Scientist: How does a small helical binder grip a surface that mixes aromatic rings, charged side chains and exposed backbone? That is the problem at this site on a Bacillus heme-degrading monooxygenase.

Target: MIIVNNQVRVEKGSADHLVKRFNKQGQVEFMEGFLGMEVWVTQQTTDYDEVTIHTRWNRKEDFVNWTKSQAFGDAHAHGKAKPEGLLKNKITYYEVQVTRPALQKKKA

Starting minibinder: QASGSSFWRELEEAVRELARELGGRISERDAAAKVRSVWYQLLMAGEEGSYYDLREEALRRVRRRYAQ

Co-folded model of the target and the binder:
């Protein structure tokens, strides 16, 4: 499993505008090998806001196939994709090595 | 009326302009292939910037490579 985190630094007070862009279902949810996404707001910043678009993929090729797709191209058309107050982006890739799922306790 | 603008159509338009600017030193087809290749290299390397910033950087690198 591959994790792709797009860390987005925006002007202080702008995180809500970026987060709201993800309130509705997009086209990425239908892509082969897409396992889910979350949108994170960093709690320990002072001079800027930081939002992470966290996505999970079965294989790195599944993410790459998305970046080549019409769904990607339509979602990233010039007038639609840049968040208000954008300062910086960084995309980081993680290969998941170990997963420990939560388990239910037996009832008394 | 805006019809079907997309990240890829924007890139194709930029490549067409780049190939014209370069005066035949590289074909549109070859320029498109090089720009896409550079873009994916930057993206996979985790270069700082948005998808758009990296697209513009890819265009700049190909322009520099073939300008004289």
């Amino acid at each position: 499993m591959i994790i792709v985190n797009n860390q987005v630094r925006v002007e202080k007070g702008s995180a809500d505008h970026l987060v709201k862009r993800f309130n509705k279902q997009g086209q990425v949810e239908f892509m082969e090998g897409f396992l889910g996404m979350e949108v994170w707001v960093t709690q320990q910043t002072t001079d800027y806001d930081e939002v992470t678009i966290h996505t999970r993929w079965n294989r790195k090729e599944d993410f790459v196939n998305w970046t080549k797709s019409q769904a990607f191209g339509d979602a990233h058309a010039h007038g639609k994709a840049k968040p208000e107050g954008l300062l910086k982006n960084k995309i980081t890739y993680y290969e998941v090595q170990v997963t420990r799922p939560a388990l239910q306790k037996k009832k008394a | 009326q805006a019809s079907g603008s997309s990240f890829w159509r924007e890139l194709e338009e930029a490549v067409r302009e780049l190939a014209r600017e370069l005066g035949g030193r590289i074909s549109e087809r070859d320029a498109a292939a090089k720009v896409r290749s550079v873009w994916y290299q930057l993206l996979m390397a985790g270069e700082e910037g948005s998808y758009y910033d990296l697209r513009e950087e890819a265009l700049r690198r190909v322009r520099r490579r073939y300008a004289q």

Colleague: All structures here are predicted, and each verdict on binding is computed from their interfaces, not measured.

Scientist: Binder F7 rests on target F72, G73 and H76, G46 hydrogen-bonds through its backbone to target K90, and Y52 lies along the target's H76–K82 stretch. Does F7W+G46E+Y52W weaken the hold?

Colleague: Yes, the predicted hold is reduced, so the start remains the working design. No reliable pose emerges to show which mutation is responsible.

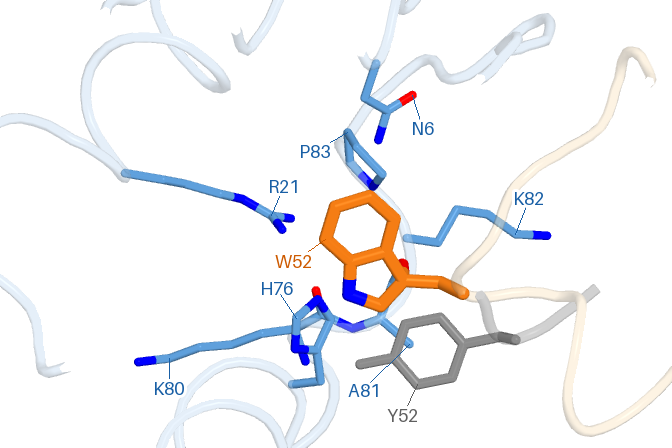
Y52W near target H76, K80 and K82, with the old side chain gray, the new one orange and target residues blue. Only one of the repeated predictions is pictured each time, with dashes for its possible hydrogen bonds; the description keeps to bonds found in a majority of the models.

Scientist: Y52 also hydrogen-bonds to the backbone of target H76 and A77. Rate Y52W alone: helps, hurts, or neutral?

Colleague: It helps in the prediction and is kept. W52 loses target A77 but retains H76, H78, A81 and K82, perhaps covering the loop better with its broader ring. The earlier setback therefore seems to involve F7W, G46E or both.

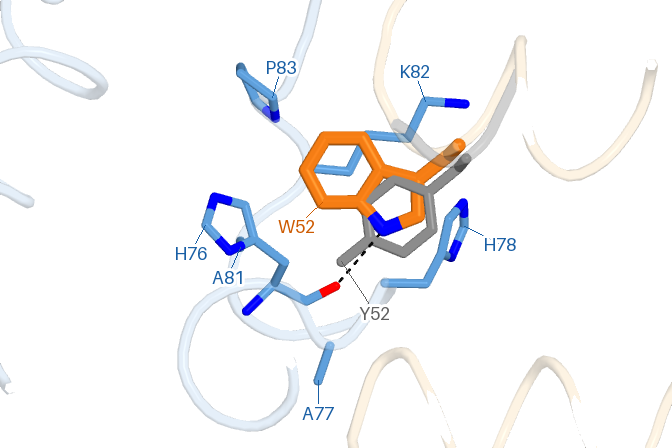
Y52W beside target H76, H78, A81 and K82.

Scientist: Binder S6 only grazes target G73, D74 and A77. Where does S6N land relative to the working design?

Colleague: Above it, as modelled, and it carries forward. The asparagine sits against target G73 and hydrogen-bonds to D74, probably because its amide reaches farther than serine's hydroxyl.

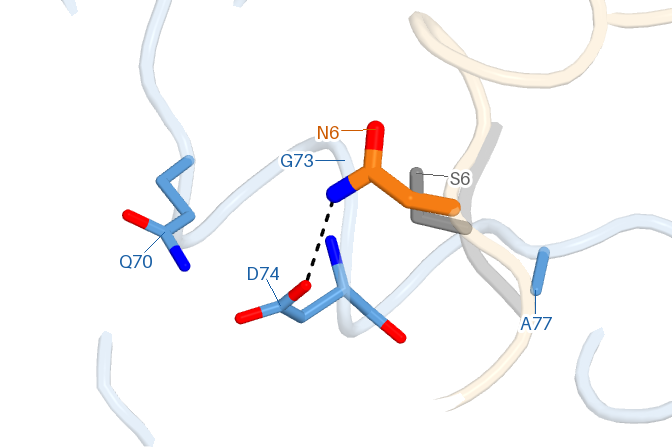
S6N beside target G73, D74 and A77.

Scientist: Binder M44, in the second helix, touches target F63, V64 and Y93, while L54, in the third, has no lasting partner. Does M44K+L54Y loosen the grip?

Colleague: No, the predicted grip is firmer, and both stay. K44 keeps target V64 and makes a backbone hydrogen bond to K60, while Y54 brushes target I91. Elsewhere, binder E10 gains target G79, and binder E17 forms a salt bridge with target K80. These may contribute, but neither mutation can be credited alone.

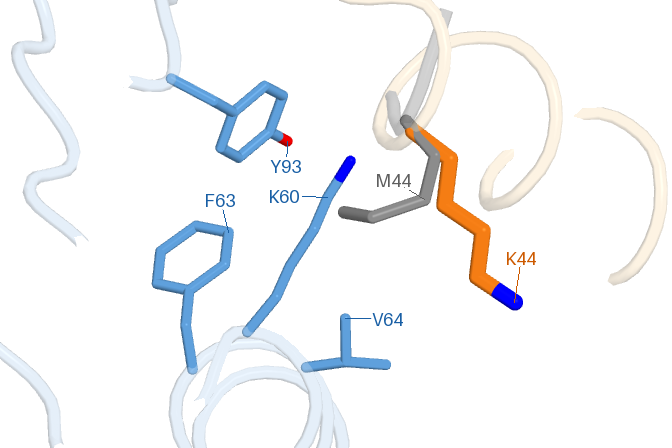
M44K beside target K60, F63, V64 and Y93.

Scientist: Binder loop residue G49 pairs backbone to backbone with target N89. Does G49A help, hurt, or do neither?

Colleague: It hurts predicted binding greatly and is dropped. That bond survives, but the links to target G79 and K80 just gained disappear. Glycine may permit a turn that positions the whole binder.

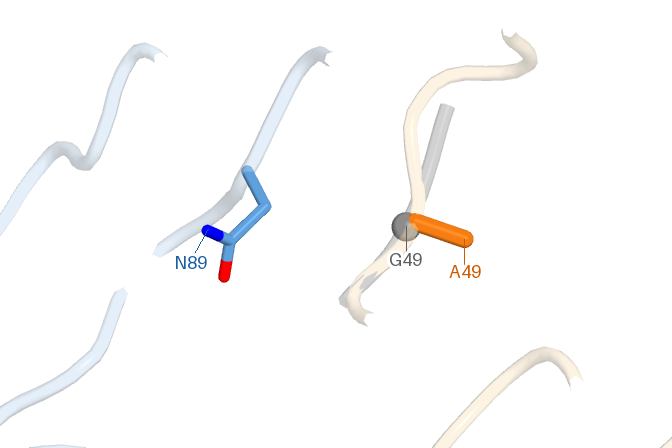
G49A beside target N89.

Scientist: Binder S5, ahead of the first helix, skims target D74 and A77. Where does S5R land?

Colleague: On par in the prediction, so it is not adopted. Arginine only skims those residues and target G79, apparently finding no firm partner for its charge.

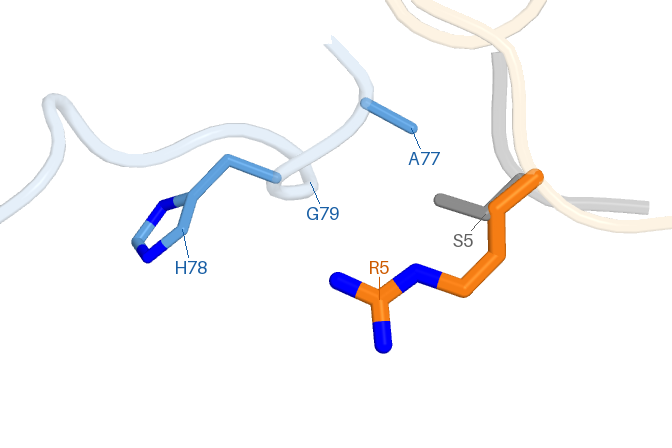
S5R near target A77, H78 and G79.

Scientist: Q1, at the binder's tip, makes no stable contact. Does Q1S reduce the hold?

Colleague: No, the computed hold is about the same, and Q1 stays. Serine finds no partner either, as expected away from the interface.

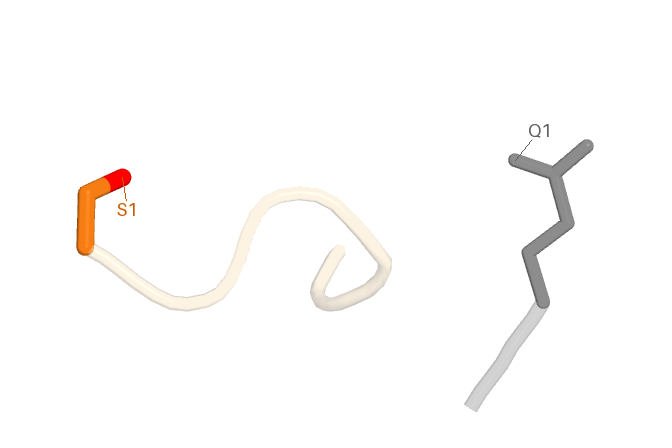
Q1S, with the old binder laid onto the new pose and no target residue close enough to draw.

Scientist: Binder W8, in the first helix, presses against target T67 and F72 and hydrogen-bonds to the T67 backbone. How do you rate W8M?

Colleague: It hurts badly in the model and is discarded. No dependable pose results. Methionine is hydrophobic, but presumably cannot replace the broad ring and its NH donor.

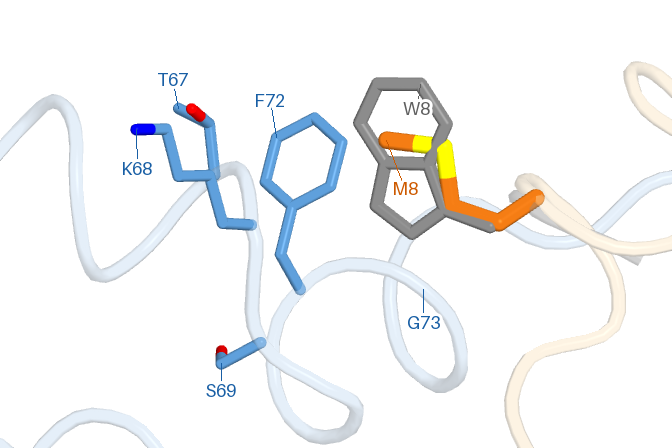
W8M with target T67, K68 and F72.

Scientist: Binder Y51, in the third helix, nestles against target F72, H76 and I91. Where does Y51S land?

Colleague: Far below the working design in predicted binding, so Y51 stays. Serine hardly reaches target F72 and H76 and loses I91, probably leaving a hollow where the ring sat.

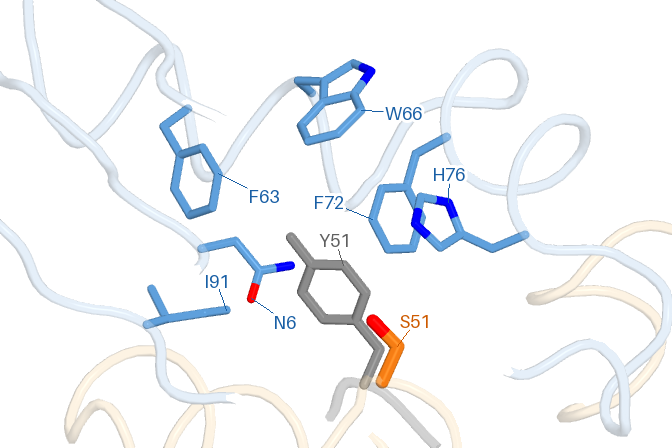
Y51S among target F72, H76 and I91.

Scientist: Binder L43, in the second helix, meets target F63, and its backbone hydrogen-bonds to target Y93. Does L43F weaken the hold?

Colleague: Yes, the predicted hold falls sharply, and leucine is retained. Without a trustworthy pose, I can only infer that the rigid ring is too bulky here.

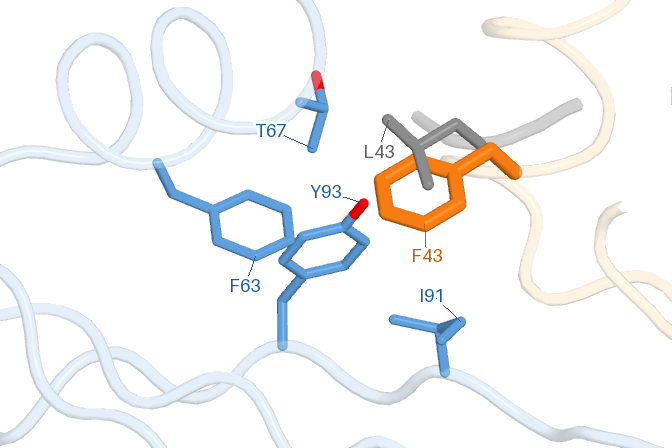
L43F with target F63, T67, I91 and Y93.

Scientist: Back at binder W8, against target T67 and F72, does W8D help, hurt, or change nothing?

Colleague: It hurts modelled binding severely and is rejected. The binder has no convincing placement. Aspartate likely both removes packing and puts a charge against a nonpolar ring.

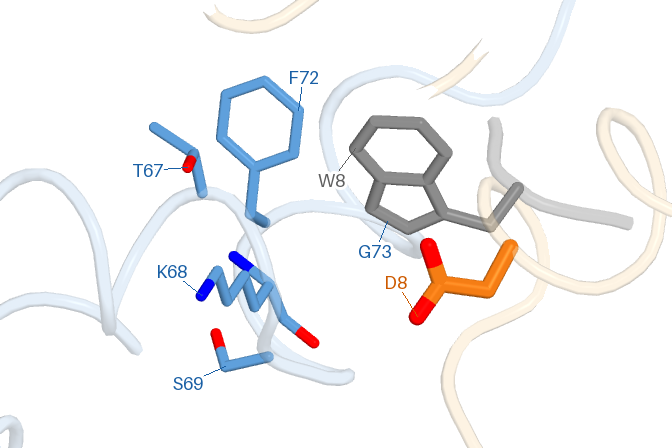
W8D with target T67, S69 and F72.

Scientist: Binder L43 touches target F63, and binder D53 forms a salt bridge with target K82. Where does L43F+D53N land?

Colleague: Far below, by prediction, and neither is kept. The pose is again uncertain. L43F does comparable damage alone, so this says little about D53N.

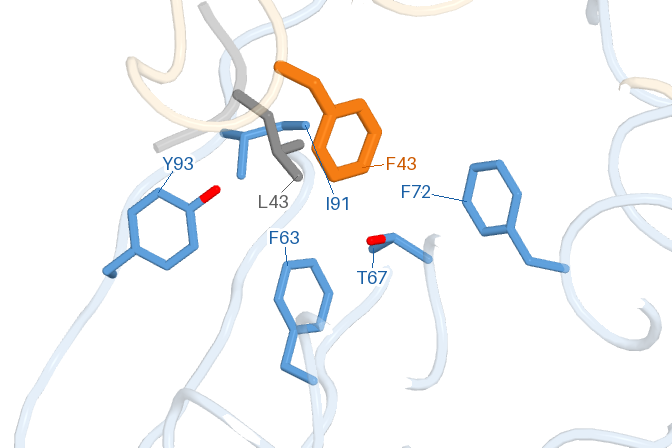
L43F with target F63, F72 and Y93.

Scientist: Binder E10 hydrogen-bonds to the backbone of target H78 and G79. Binder Y40 lies on target V64 and K68 and bonds to T67, while binder E47 grazes target K90. Does E10D+Y40F+E47V reduce the hold?

Colleague: No, the predicted hold becomes firmer, and all three join the working design. D10 keeps the bond to target G79, F40 keeps the packing without the hydroxyl bond, and V47 has no steady partner. Binder R55 now leans on target K80. A shorter acid may suit that loop, though the mutations' effects cannot be separated.

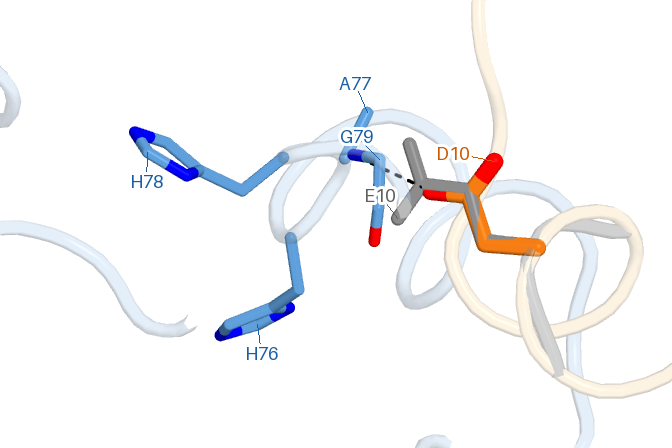
E10D beside target A77, H78 and G79.

Scientist: Binder E48 forms a salt bridge with K88 on a target strand, and binder E56 just reaches target K80. How do you rate E48L+E56L?

Colleague: It hurts in the prediction, so both glutamates stay. L48 lies against target K88 and K90, while L56 makes no lasting contact. Losing the charge pair is a plausible cause, but E56L may share the blame.

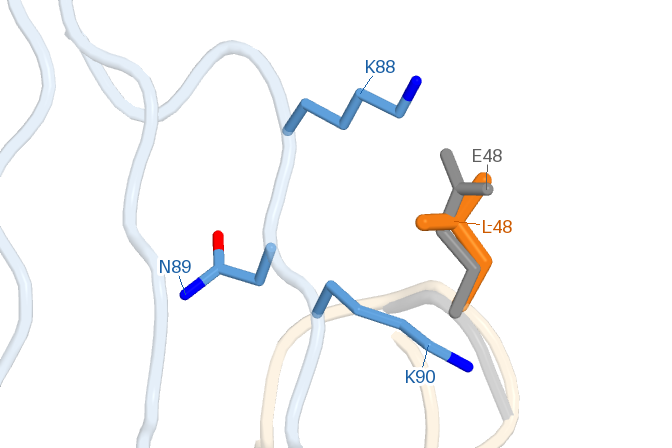
E48L beside target K88, N89 and K90.

Scientist: Binder F7 covers target F72, G73 and H76, and binder D53 pairs with target K82. Where does F7I+D53S land?

Colleague: Far below in computed binding, and it is set aside. I7 keeps the same partners, but S53 loses target K82, and binder D10 and E17 release target G79 and K80. The missing charge, the smaller side chain at position 7, or both may unsettle that loop.

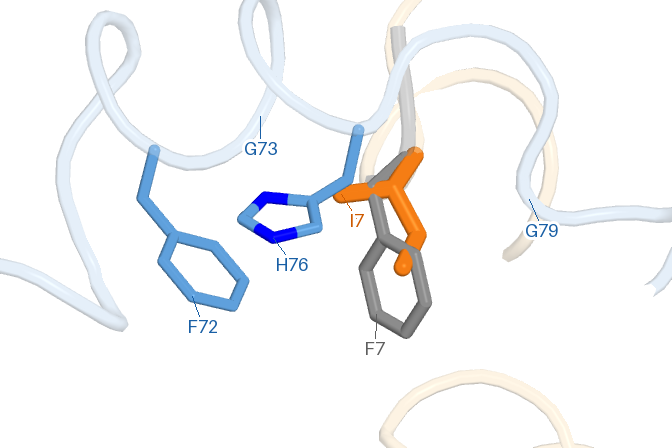
F7I beside target F72, G73 and H76.

Scientist: Binder N6 bonds to target D74, E48 pairs with target K88, and W52 now touches target H76, K82, P83 and L86. Does N6S+E48D+W52Y loosen the grip?

Colleague: Yes, the predicted grip weakens, and the working design stands. S6 loses target D74, D48 switches its salt bridge to target K90, and Y52 loses target L86 while gaining H78 and a bond to the H76 backbone. Undoing two earlier gains could explain it, leaving E48D's effect unknown.

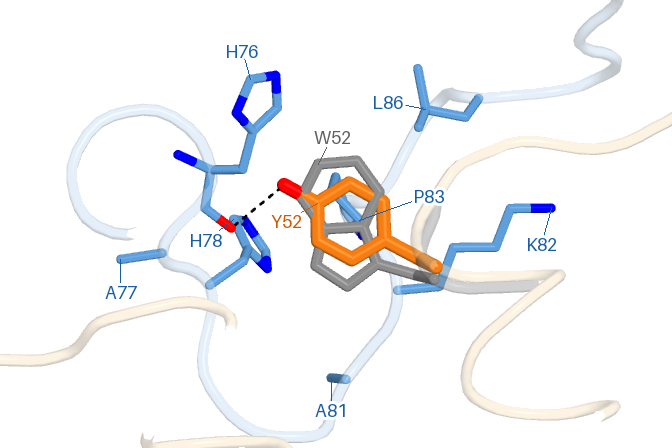
W52Y beside target H76, K82, P83 and L86.

Scientist: Binder D10 bonds to the backbone of target G79, and binder S50 touches target N89. Is D10L+S50N helpful, harmful, or neutral?

Colleague: Very harmful, as modelled, so neither carries forward. N50 adds a hydrogen bond to target N89, but L10 touches target G79 without bonding, and binder R55 stops packing against target K80. The loop probably prefers a polar partner, although S50N is not cleared.

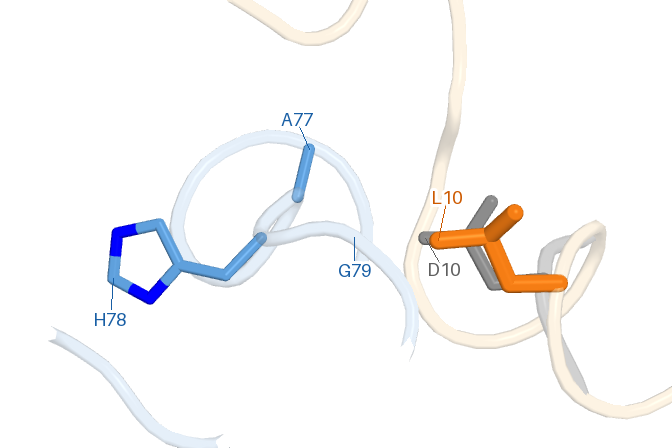
D10L beside target A77, H78 and G79.

Scientist: Binder N6 sits on target G73 and hydrogen-bonds to target D74. Where does N6E land?

Colleague: Far below in the prediction, so asparagine stays. E6 touches target A77 instead, and the binder's tryptophans lose target F72 and L86. Repulsion from target D74 may be shifting the interface.

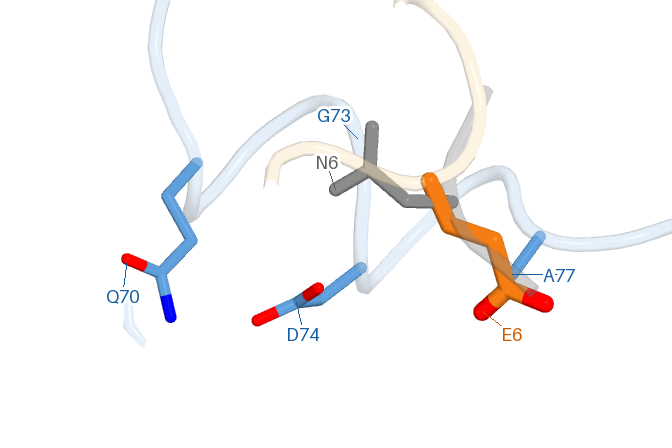
N6E beside target G73, D74 and A77.

Scientist: Which design comes out best overall?

Colleague: The one carrying S6N+E10D+Y40F+M44K+E47V+Y52W+L54Y. It is predicted to bind far better than the start, with a confidently modelled interface.

Its sequence: QASGSNFWRDLEEAVRELARELGGRISERDAAAKVRSVWFQLLKAGVEGSYWDYREEALRRVRRRYAQ

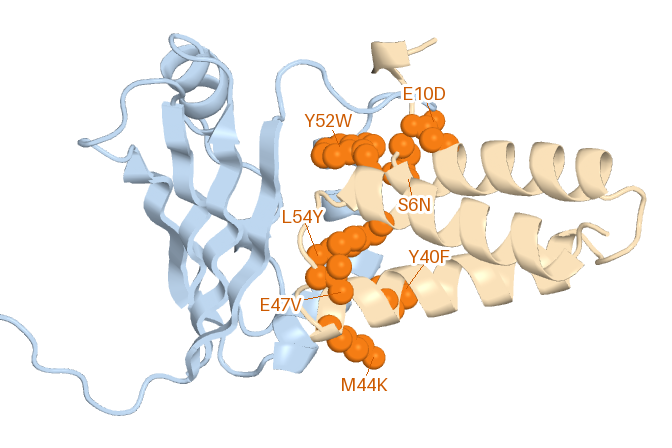
The final complex, with the target pale blue, the binder pale orange and side chains that differ from the start as orange spheres.

Scientist: What does this target want from a binder?

Colleague: The predictions favor large aromatics, binder W8 and Y51, around target F72, with F7 alongside and W52 against the target's loop. They favor leucine at binder position 43, glycine at 49, and a neutral amide at 6 facing target D74.

Around that core, the favored design sets binder D10 against the target's G79 backbone, and binder E17, E48 and D53 against target K80, K88 and K82, respectively. Support for those acids is weaker, since none is changed alone.

The predictions argue against shrinking binder W8 or Y51, enlarging L43 or G49, or placing an acid at position 6. The mutations at binder positions 1 and 5 make little predicted difference.